Mutating a nanobody against an Hpt domain-containing protein

The target was an Hpt domain-containing protein from Alphaproteobacteria: MVAEFSNPHIPTGDAPLFDLNHLQRYTGEDADLQKELLSLMIEQAERCLGLMMIAQERSDWRTAVHTLKGAARGVGAFALGDLCDQAEELPDIAWPGARVKIKYGIAATREAFGDLAG

The starting nanobody, numbered sequentially along its chain: QVQLQESGGGLVQAGGSLRLSCAVSGSIIRILLMGWYRQAPGKQREFVASIAMGGKTNYRDSVKGRFTISRDNAKNTVYLQMNSLKPEDTAVYYCNAEVIRLTELYEFGQYWGQGTQVTVSS

The predicted pose of the binder on its target:
Amino acid sequence: MVAEFSNPHIPTGDAPLFDLNHLQRYTGEDADLQKELLSLMIEQAERCLGLMMIAQERSDWRTAVHTLKGAARGVGAFALGDLCDQAEELPDIAWPGARVKIKYGIAATREAFGDLAG
Amino acid sequence: QVQLQESGGGLVQAGGSLRLSCAVSGSIIRILLMGWYRQAPGKQREFVASIAMGGKTNYRDSVKGRFTISRDNAKNTVYLQMNSLKPEDTAVYYCNAEVIRLTELYEFGQYWGQGTQVTVSS
Repeated sequence: MVAEFSNPHIPTGDAPLFDLNHLQRYTGEDADLQKELLSLMIEQAERCLGLMMIAQERSDWRTAVHTLKGAARGVGAFALGDLCDQAEELPDIAWPGARVKIKYGIAATREAFGDLAG
Repeated sequence: QVQLQESGGGLVQAGGSLRLSCAVSGSIIRILLMGWYRQAPGKQREFVASIAMGGKTNYRDSVKGRFTISRDNAKNTVYLQMNSLKPEDTAVYYCNAEVIRLTELYEFGQYWGQGTQVTVSS
């Protein structure tokens, strides 16, 4: 099984999985503040994914995906943000695939931020 | 909702001082960055000073040494102490905050105050 990185639309050179410089704009080198903001983003991403799992109306899907996009970009998780941007206006037939891509994008982001915390 | 309320503007003679305040209210989880911008008539809004949640400050070169930004985290308030004021400092000063706000879902947002007039007479 290939994760979110098998998608040919995943940025190949422009959107990093995680941009530490963006996060440092708020936290500087303070690792505890960095962990706090990243934990808030991951917590929000899991909530949005849950809403995507139960979405029936296009407006519910769009709201959950848009909110996740904003949270990801807010902390510098631009690859996840781009996955959300690609998913935001998808028709419901494409939602199962998009959920899988975003789930793996969240996991990849969590792993990358774990390296920062470690 | 998130609201920013500026105060402390007014009319002052060149060489004088003013202290601006900006209080943030509403359902917020974290204030990531607060700052001051200014706009004189017919000019573009320009950055003045900022203070990040980690404490790091930044200043526009033309105000460095004259203006000091500080904050009181307990009150969610940022201050701009403006000393040695010059007529070219005359502008509407706007507070800006980048925050994580509490809704059903957390949201990153950027908010502006209504502005406070600073007029420096020669």

All structures and binding changes here were computed predictions rather than measurements.

Trial 1 paired R30V with A52Q and, scored against the target, showed a large loss in predicted affinity. In the starting binder, Arg30 in CDR1 formed a salt bridge with target Glu36, and Ala52 in CDR2 rested against target Tyr26. The variant could not be placed reliably. The lost charge or crowding at Tyr26 could each have been responsible.

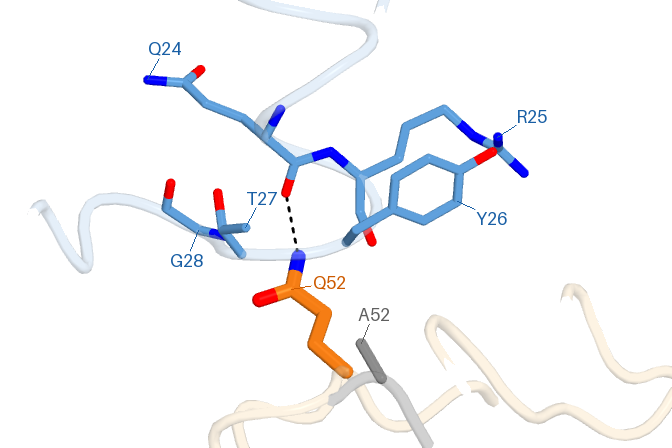
A52Q beside target Arg25, Tyr26 and Thr27, with the old side chain gray, the new one orange and target residues blue. Each close-up shows one of several predicted models, with close polar atoms joined by dashes; the text goes by what most predictions agree on, which may be fewer bonds.

In trial 2, E107Q and F108W, applied to the starting design, yielded a binder predicted to be tighter. In CDR3, Phe108 had lain against target Ala71, Gly74 and Val75. Tryptophan kept those contacts and also reached Leu40 and Met41, while binder Gln107 only grazed the target. Fuller coverage of this hydrophobic patch was the likelier explanation, though neither mutation was tested alone. Both entered the running best.

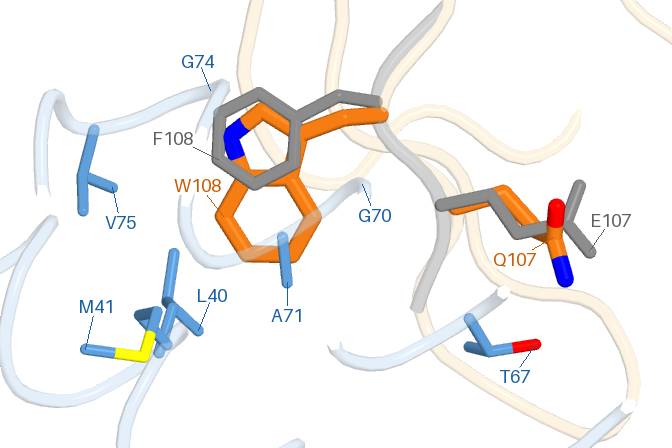
F108W and E107Q among target Leu40, Met41, Thr67, Ala71 and Val75.

Trial 3 combined A52S, M53R, Q107E and W108L, and the predicted consequence for complex formation was a large loss. Binder Met53 had nestled against target Tyr26, Leu33 and Leu37, a nonpolar setting ill suited to arginine, and leucine offered less surface than Trp108. No dependable complex emerged, and the blame could not be divided among the mutations.

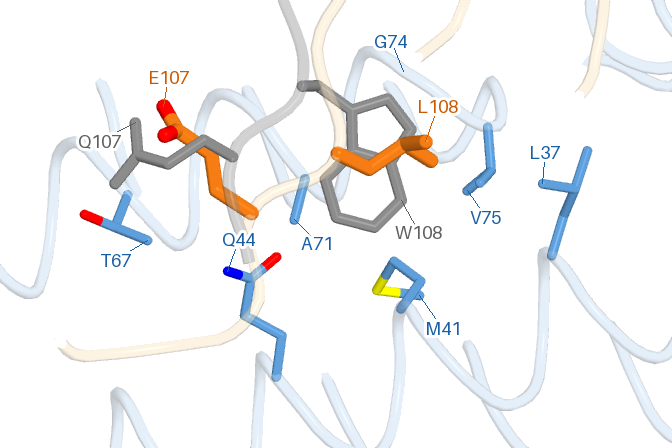
W108L and Q107E near target Met41, Gln44, Thr67 and Val75.

Trial 4, carrying T57I and Y106R, showed essentially no change in predicted affinity. Binder Tyr106 had touched target Leu40, Glu43, Gln44 and Arg47, hydrogen bonding to Glu43. Arginine kept the backbone bond to Gln44 and formed a salt bridge with Glu43, but sat near the like charge of Arg47, and binder Trp108 lost contact with target Met41. These effects may have cancelled. Binder residue 57 made no steady contact in either form, and neither mutation was kept.

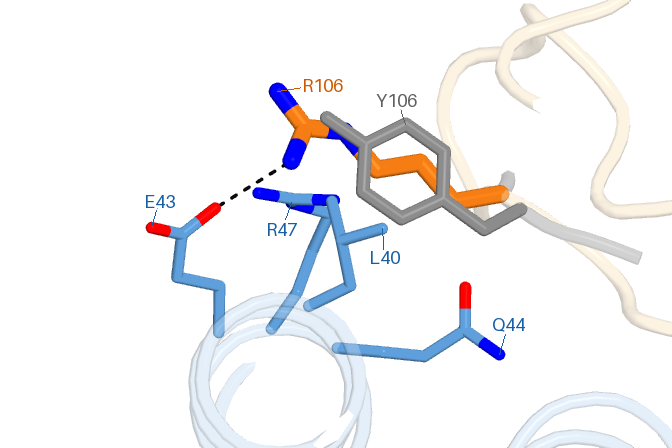
Y106R beside target Leu40, Glu43, Gln44 and Arg47.

In trial 5, Y106V yielded a binder predicted to be much tighter. Valine gave up most of the tyrosine's contacts but still packed against target Gln44 and held the backbone hydrogen bond to it. Next door, binder Gln107 gained a hydrogen bond to target Thr67. A compact, branched side chain may have let the loop settle better. Val106 joined the running best.

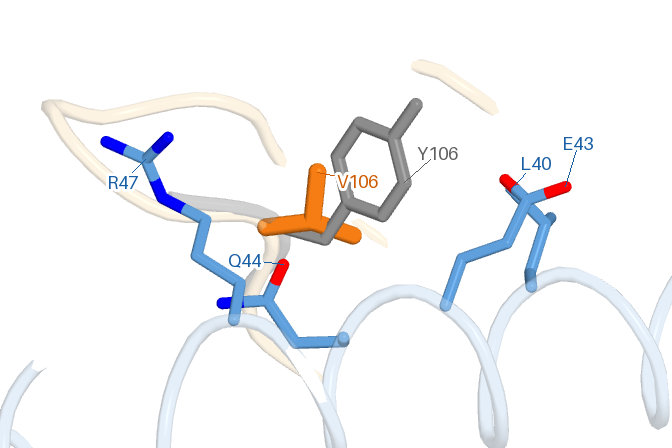
Y106V beside target Leu40, Glu43, Gln44 and Arg47.

For L32I and L105Q in trial 6, the modelled consequence was a large loss of binding. Binder Leu32 had contacted target Tyr26 and Leu37, while binder Leu105 lay against target Arg47, Leu51 and Thr67. The variant's placement was uncertain, so altered branching at 32 and added polarity at 105 both remained possible causes.

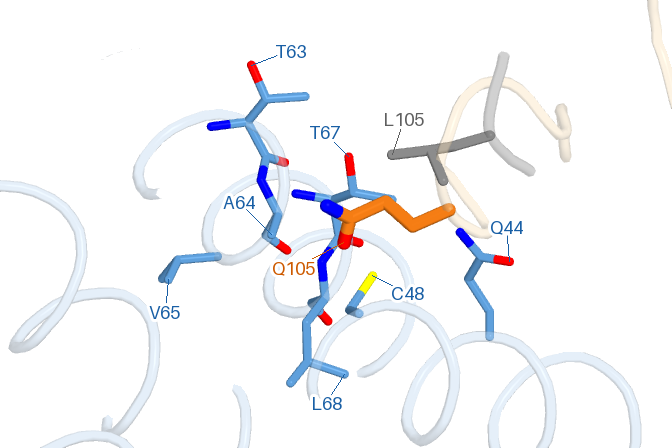
L105Q, overlaid on the earlier design's pose, near target Gln44, Thr63 and Thr67.

Trial 7 scored W108M against the target and gave a steep drop in predicted affinity. The binder's tryptophan had spanned target Leu40, Met41, Gly70, Ala71, Gly74 and Val75, and with methionine no clear binding mode remained. Hydrophobicity alone was evidently insufficient. Glycine and alanine leave a shallow surface on a helix, which a broad, rigid ring probably covered better than a flexible chain.

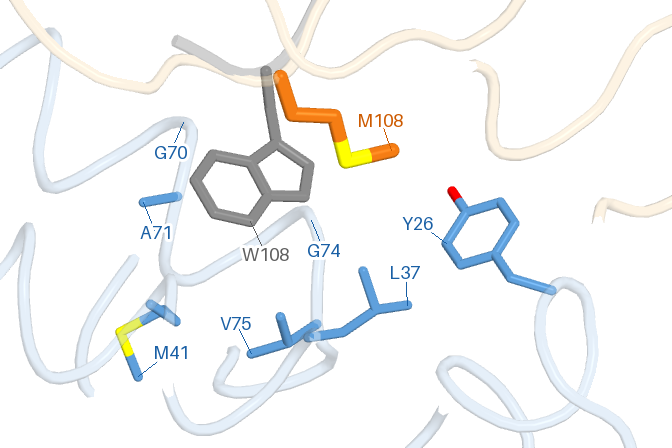
W108M, overlaid on the earlier design's pose, near target Met41, Ala71, Gly74 and Val75.

In trial 8, R30K produced a binder expected to be much looser. Like arginine, lysine formed a salt bridge with target Glu36, and it also packed against that residue, so the contacts did not explain the result. Keeping the charge was not enough.

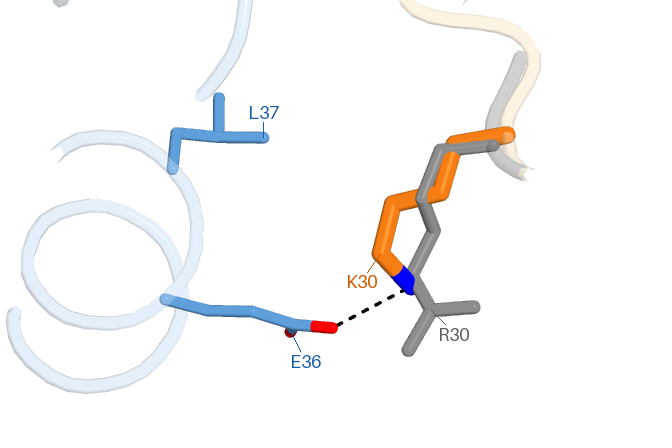
R30K beside target Glu36 and Leu37.

Trial 9 introduced L33E, and predicted complex formation suffered heavily. The binder's Leu33 had leaned on the ring of target Tyr26, and the glutamate variant found no convincing position. A carboxylate is costly to strip of water, which probably made it a poor substitute at this nonpolar contact.

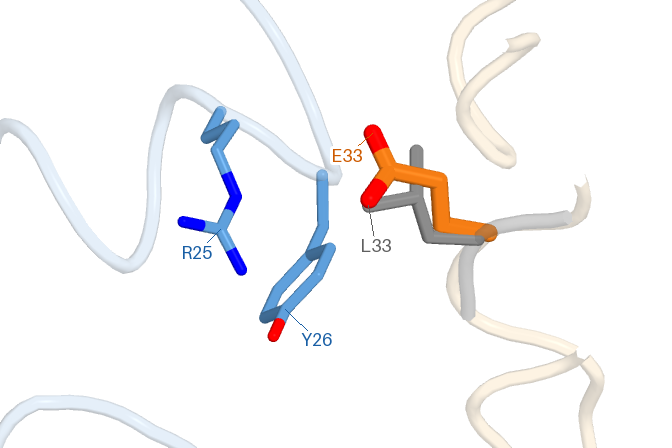
The binder's L33E beside target Arg25 and Tyr26.

Trial 10, with L33E, E98I, L105S and W108V, showed a large loss in computed affinity and no reliable complex. Binder Glu98 had made a salt bridge with target Arg25 and a hydrogen bond to Tyr26, neither possible for an isoleucine side chain. The hydrophobic side chains at 105 and 108 also gave way to smaller ones. Since L33E was damaging alone, the other mutations could not be judged.

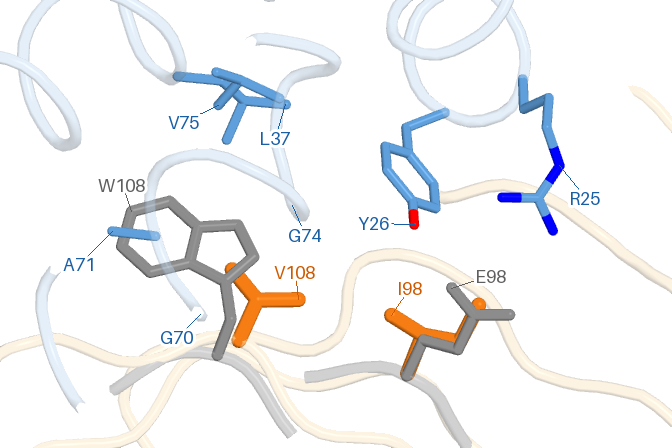
W108V and E98I, overlaid on the earlier design's pose, near target Arg25, Tyr26, Ala71 and Val75.

In trial 11, R30P and L32I yielded a far looser binder in the prediction, with no settled placement. Proline removed the charge that paired with target Glu36 and may have distorted CDR1, while isoleucine reshaped the side chain facing target Tyr26 and Leu37. As in trial 6, the effect of L32I was not isolated.

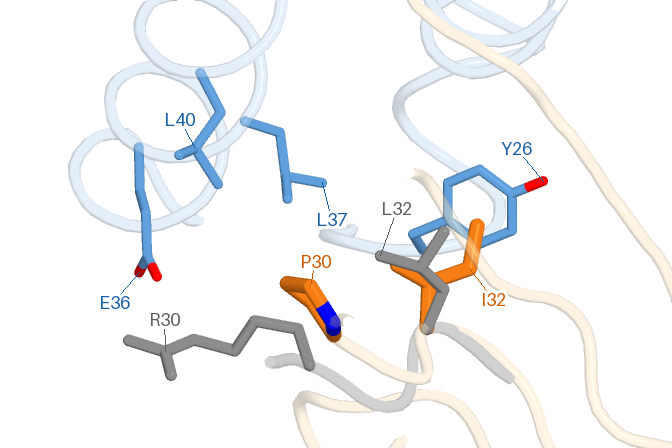
L32I and R30P, overlaid on the earlier design's pose, near target Tyr26, Glu36 and Leu37.

Trial 12 joined I100V to L105K, and the computed consequence was a large loss of binding. Binder Ile100 had only brushed target Leu37 and Leu40, whereas Leu105 sat against target Arg47, Leu51 and Thr67. Lysine may have been repelled by Arg47, though the modelled complex was too uncertain to confirm this.

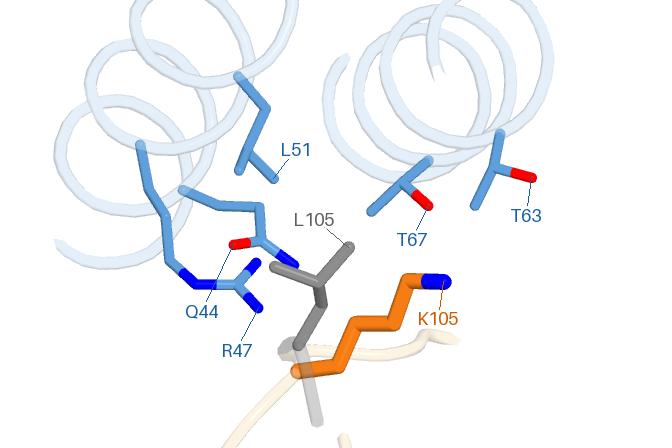
L105K near target Arg47, Leu51 and Thr67.

In trial 13, the variant with E98D and V106A showed a sharp fall in predicted affinity. Aspartate still hydrogen bonded to target Tyr26 and packed against it, but lost the salt bridge to Arg25, presumably for lack of reach. Alanine kept the backbone bond to target Gln44 without the valine's packing. Either loss could have mattered, and a new contact between binder Leu105 and Gln44 did not compensate.

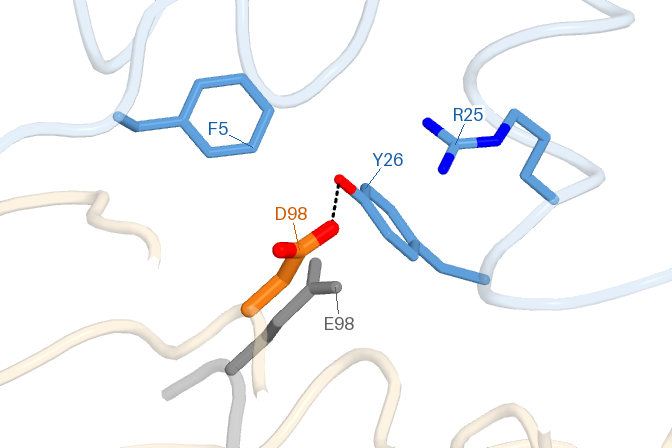
E98D beside target Phe5, Arg25 and Tyr26.

Trial 14 applied M53S, V99I, R101P and V106F, yielding a binder modelled as much looser, with no trustworthy pose. Serine was probably too small to replace Met53 against target Tyr26, Leu33 and Leu37, and phenylalanine returned bulk beside target Gln44. Binder residues 99 and 101 had made no steady contact, although proline could have bent CDR3. No single cause could be assigned.

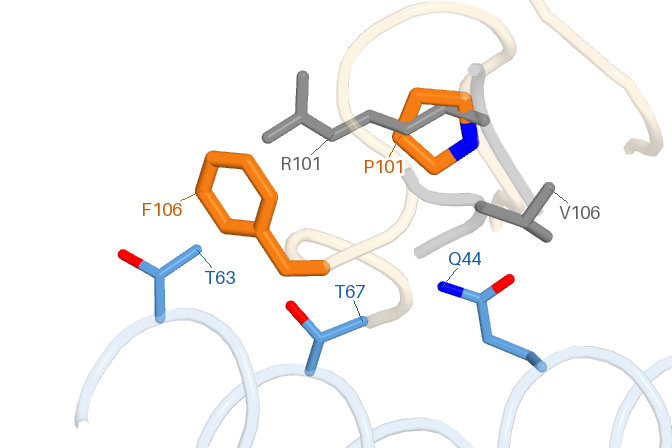
V106F and R101P, overlaid on the earlier design's pose, near target Gln44, Thr63 and Thr67.

For L32Y and I100F in trial 15, the predicted effect on complex formation was a large loss. Binder Leu32 and Ile100 both lay near target Leu37, so aromatic rings at these positions may have overfilled the space. This remained an inference, because the variant could not be positioned with confidence.

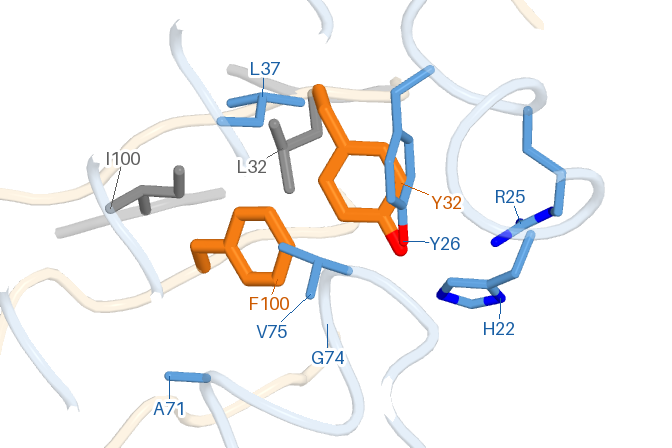
L32Y and I100F, overlaid on the earlier design's pose, near target Tyr26, Leu37 and Val75.

Trial 16 scored G54L and showed a large loss in predicted affinity. The backbone of binder Gly54 had hydrogen bonded to the backbone of target Tyr26. Leucine reached target Thr27, Asp30 and Leu33, but that bond disappeared, as did the contact of binder Met53 with target Leu37. The bulky side chain seemed to push CDR2 out of position.

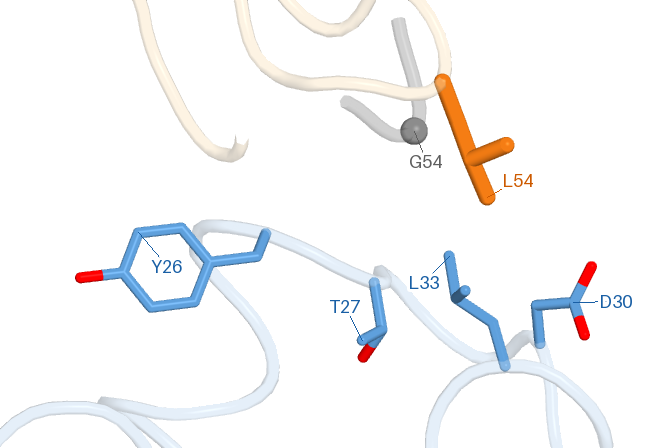
G54L, with the old binder overlaid on the new pose, near target Tyr26, Thr27, Asp30 and Leu33.

In trial 17, A52S, G54A, K56I and T57I yielded a binder predicted to be tighter. Ser52 stayed against target Tyr26 and added a hydrogen bond to its backbone. Ala54, unlike leucine, preserved the backbone bond to Tyr26 while touching target Thr27. Ile56 only skimmed target Gln24, Thr27 and Gly28, and Ile57 made no steady contact. The small additions at 52 and 54 plausibly helped, though neither was isolated. All four mutations entered the running best.

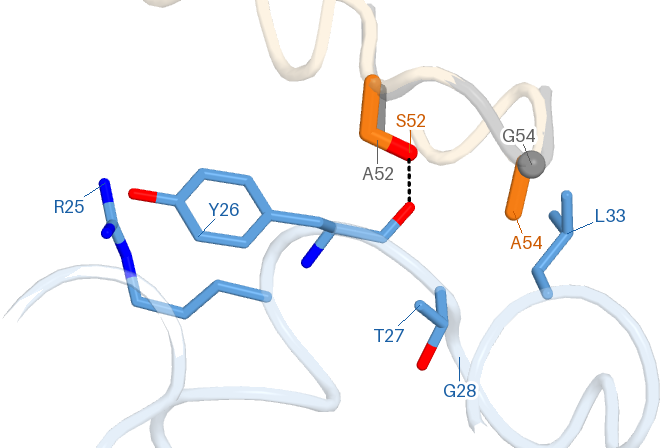
G54A and A52S beside target Tyr26, Thr27 and Gly28.

Trial 18 combined L105G with Q110P, and the expected consequence was a large loss of binding. Glycine traded the leucine's packing against target Arg47, Leu51 and Thr67 for a backbone bond to Thr67, and proline lost the glutamine's faint contact with the target's N-terminal loop. Binder Val106 also let go of target Gln44, and Gln107 lost its bond to Thr67, suggesting that this stretch of CDR3 had shifted.

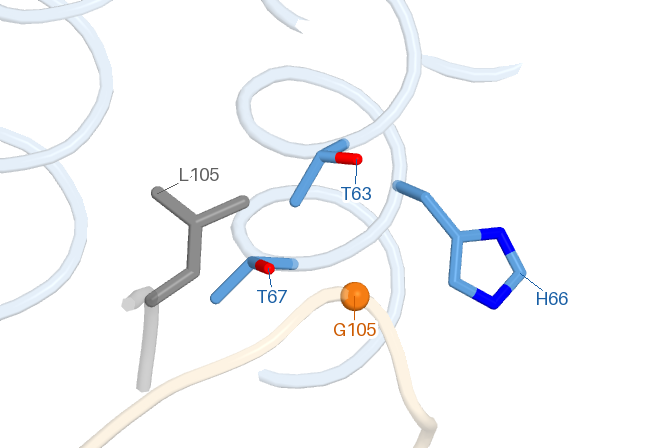
L105G, with the old binder overlaid on the new pose, near target Thr63, His66 and Thr67.

Trial 19, carrying L32W and I56E, showed a large loss in predicted affinity and no well-defined complex. Tryptophan may have been too large for the place Leu32 held against target Tyr26 and Leu37. Binder residue 56 was more peripheral, but a cost from its new charge could not be excluded.

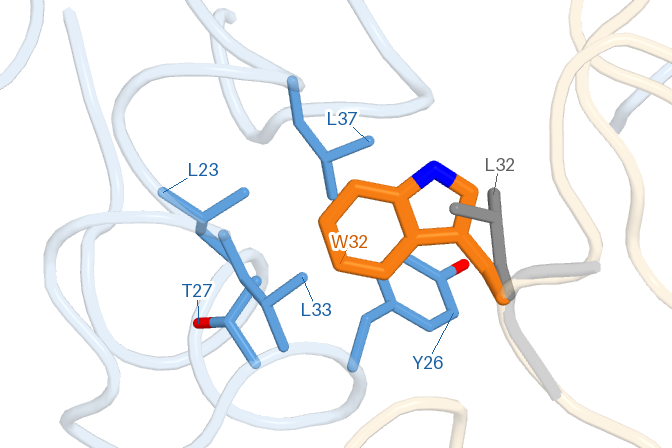
L32W, overlaid on the earlier design's pose, near target Tyr26, Leu33 and Leu37.

The best design overall came from trial 17 and carried A52S, G54A, K56I, T57I, Y106V, E107Q and F108W. It was predicted to bind far better than the starting nanobody, with a confidently modelled interface.

Its sequence was: QVQLQESGGGLVQAGGSLRLSCAVSGSIIRILLMGWYRQAPGKQREFVASISMAGIINYRDSVKGRFTISRDNAKNTVYLQMNSLKPEDTAVYYCNAEVIRLTELVQWGQYWGQGTQVTVSS

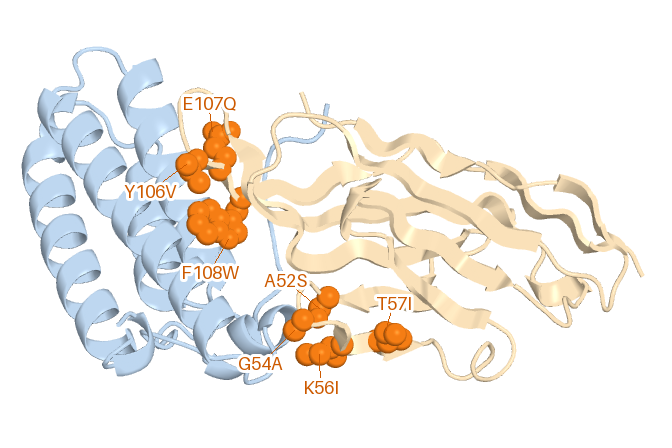
The whole final complex, with the target pale blue, the binder pale orange and side chains that differ from the start as orange spheres.

The predictions favored a binder that surrounded target Tyr26, using nonpolar Leu32, Leu33 and Met53 for packing and small residues at 52 and 54 to hydrogen bond with its backbone. Binder Arg30 and Glu98 supplied salt bridges to target Glu36 and Arg25, respectively. Along the target's helices, the favored CDR3 had a broad tryptophan at 108 over the patch including Met41, Ala71 and Val75, a leucine at 105 against Arg47 and Leu51, a compact valine at 106 against Gln44, and a polar glutamine at 107 bonded to Thr67.

On the evidence of single mutations, the predictions favored avoiding glutamate at binder position 33, leucine's bulk at 54, tyrosine at 106, methionine at 108 and even lysine at 30. Less certainly, because these changes came in combination, they argued against large rings at 32, polar replacements at 53 or 105, glycine at 105 and a shortened acid at 98.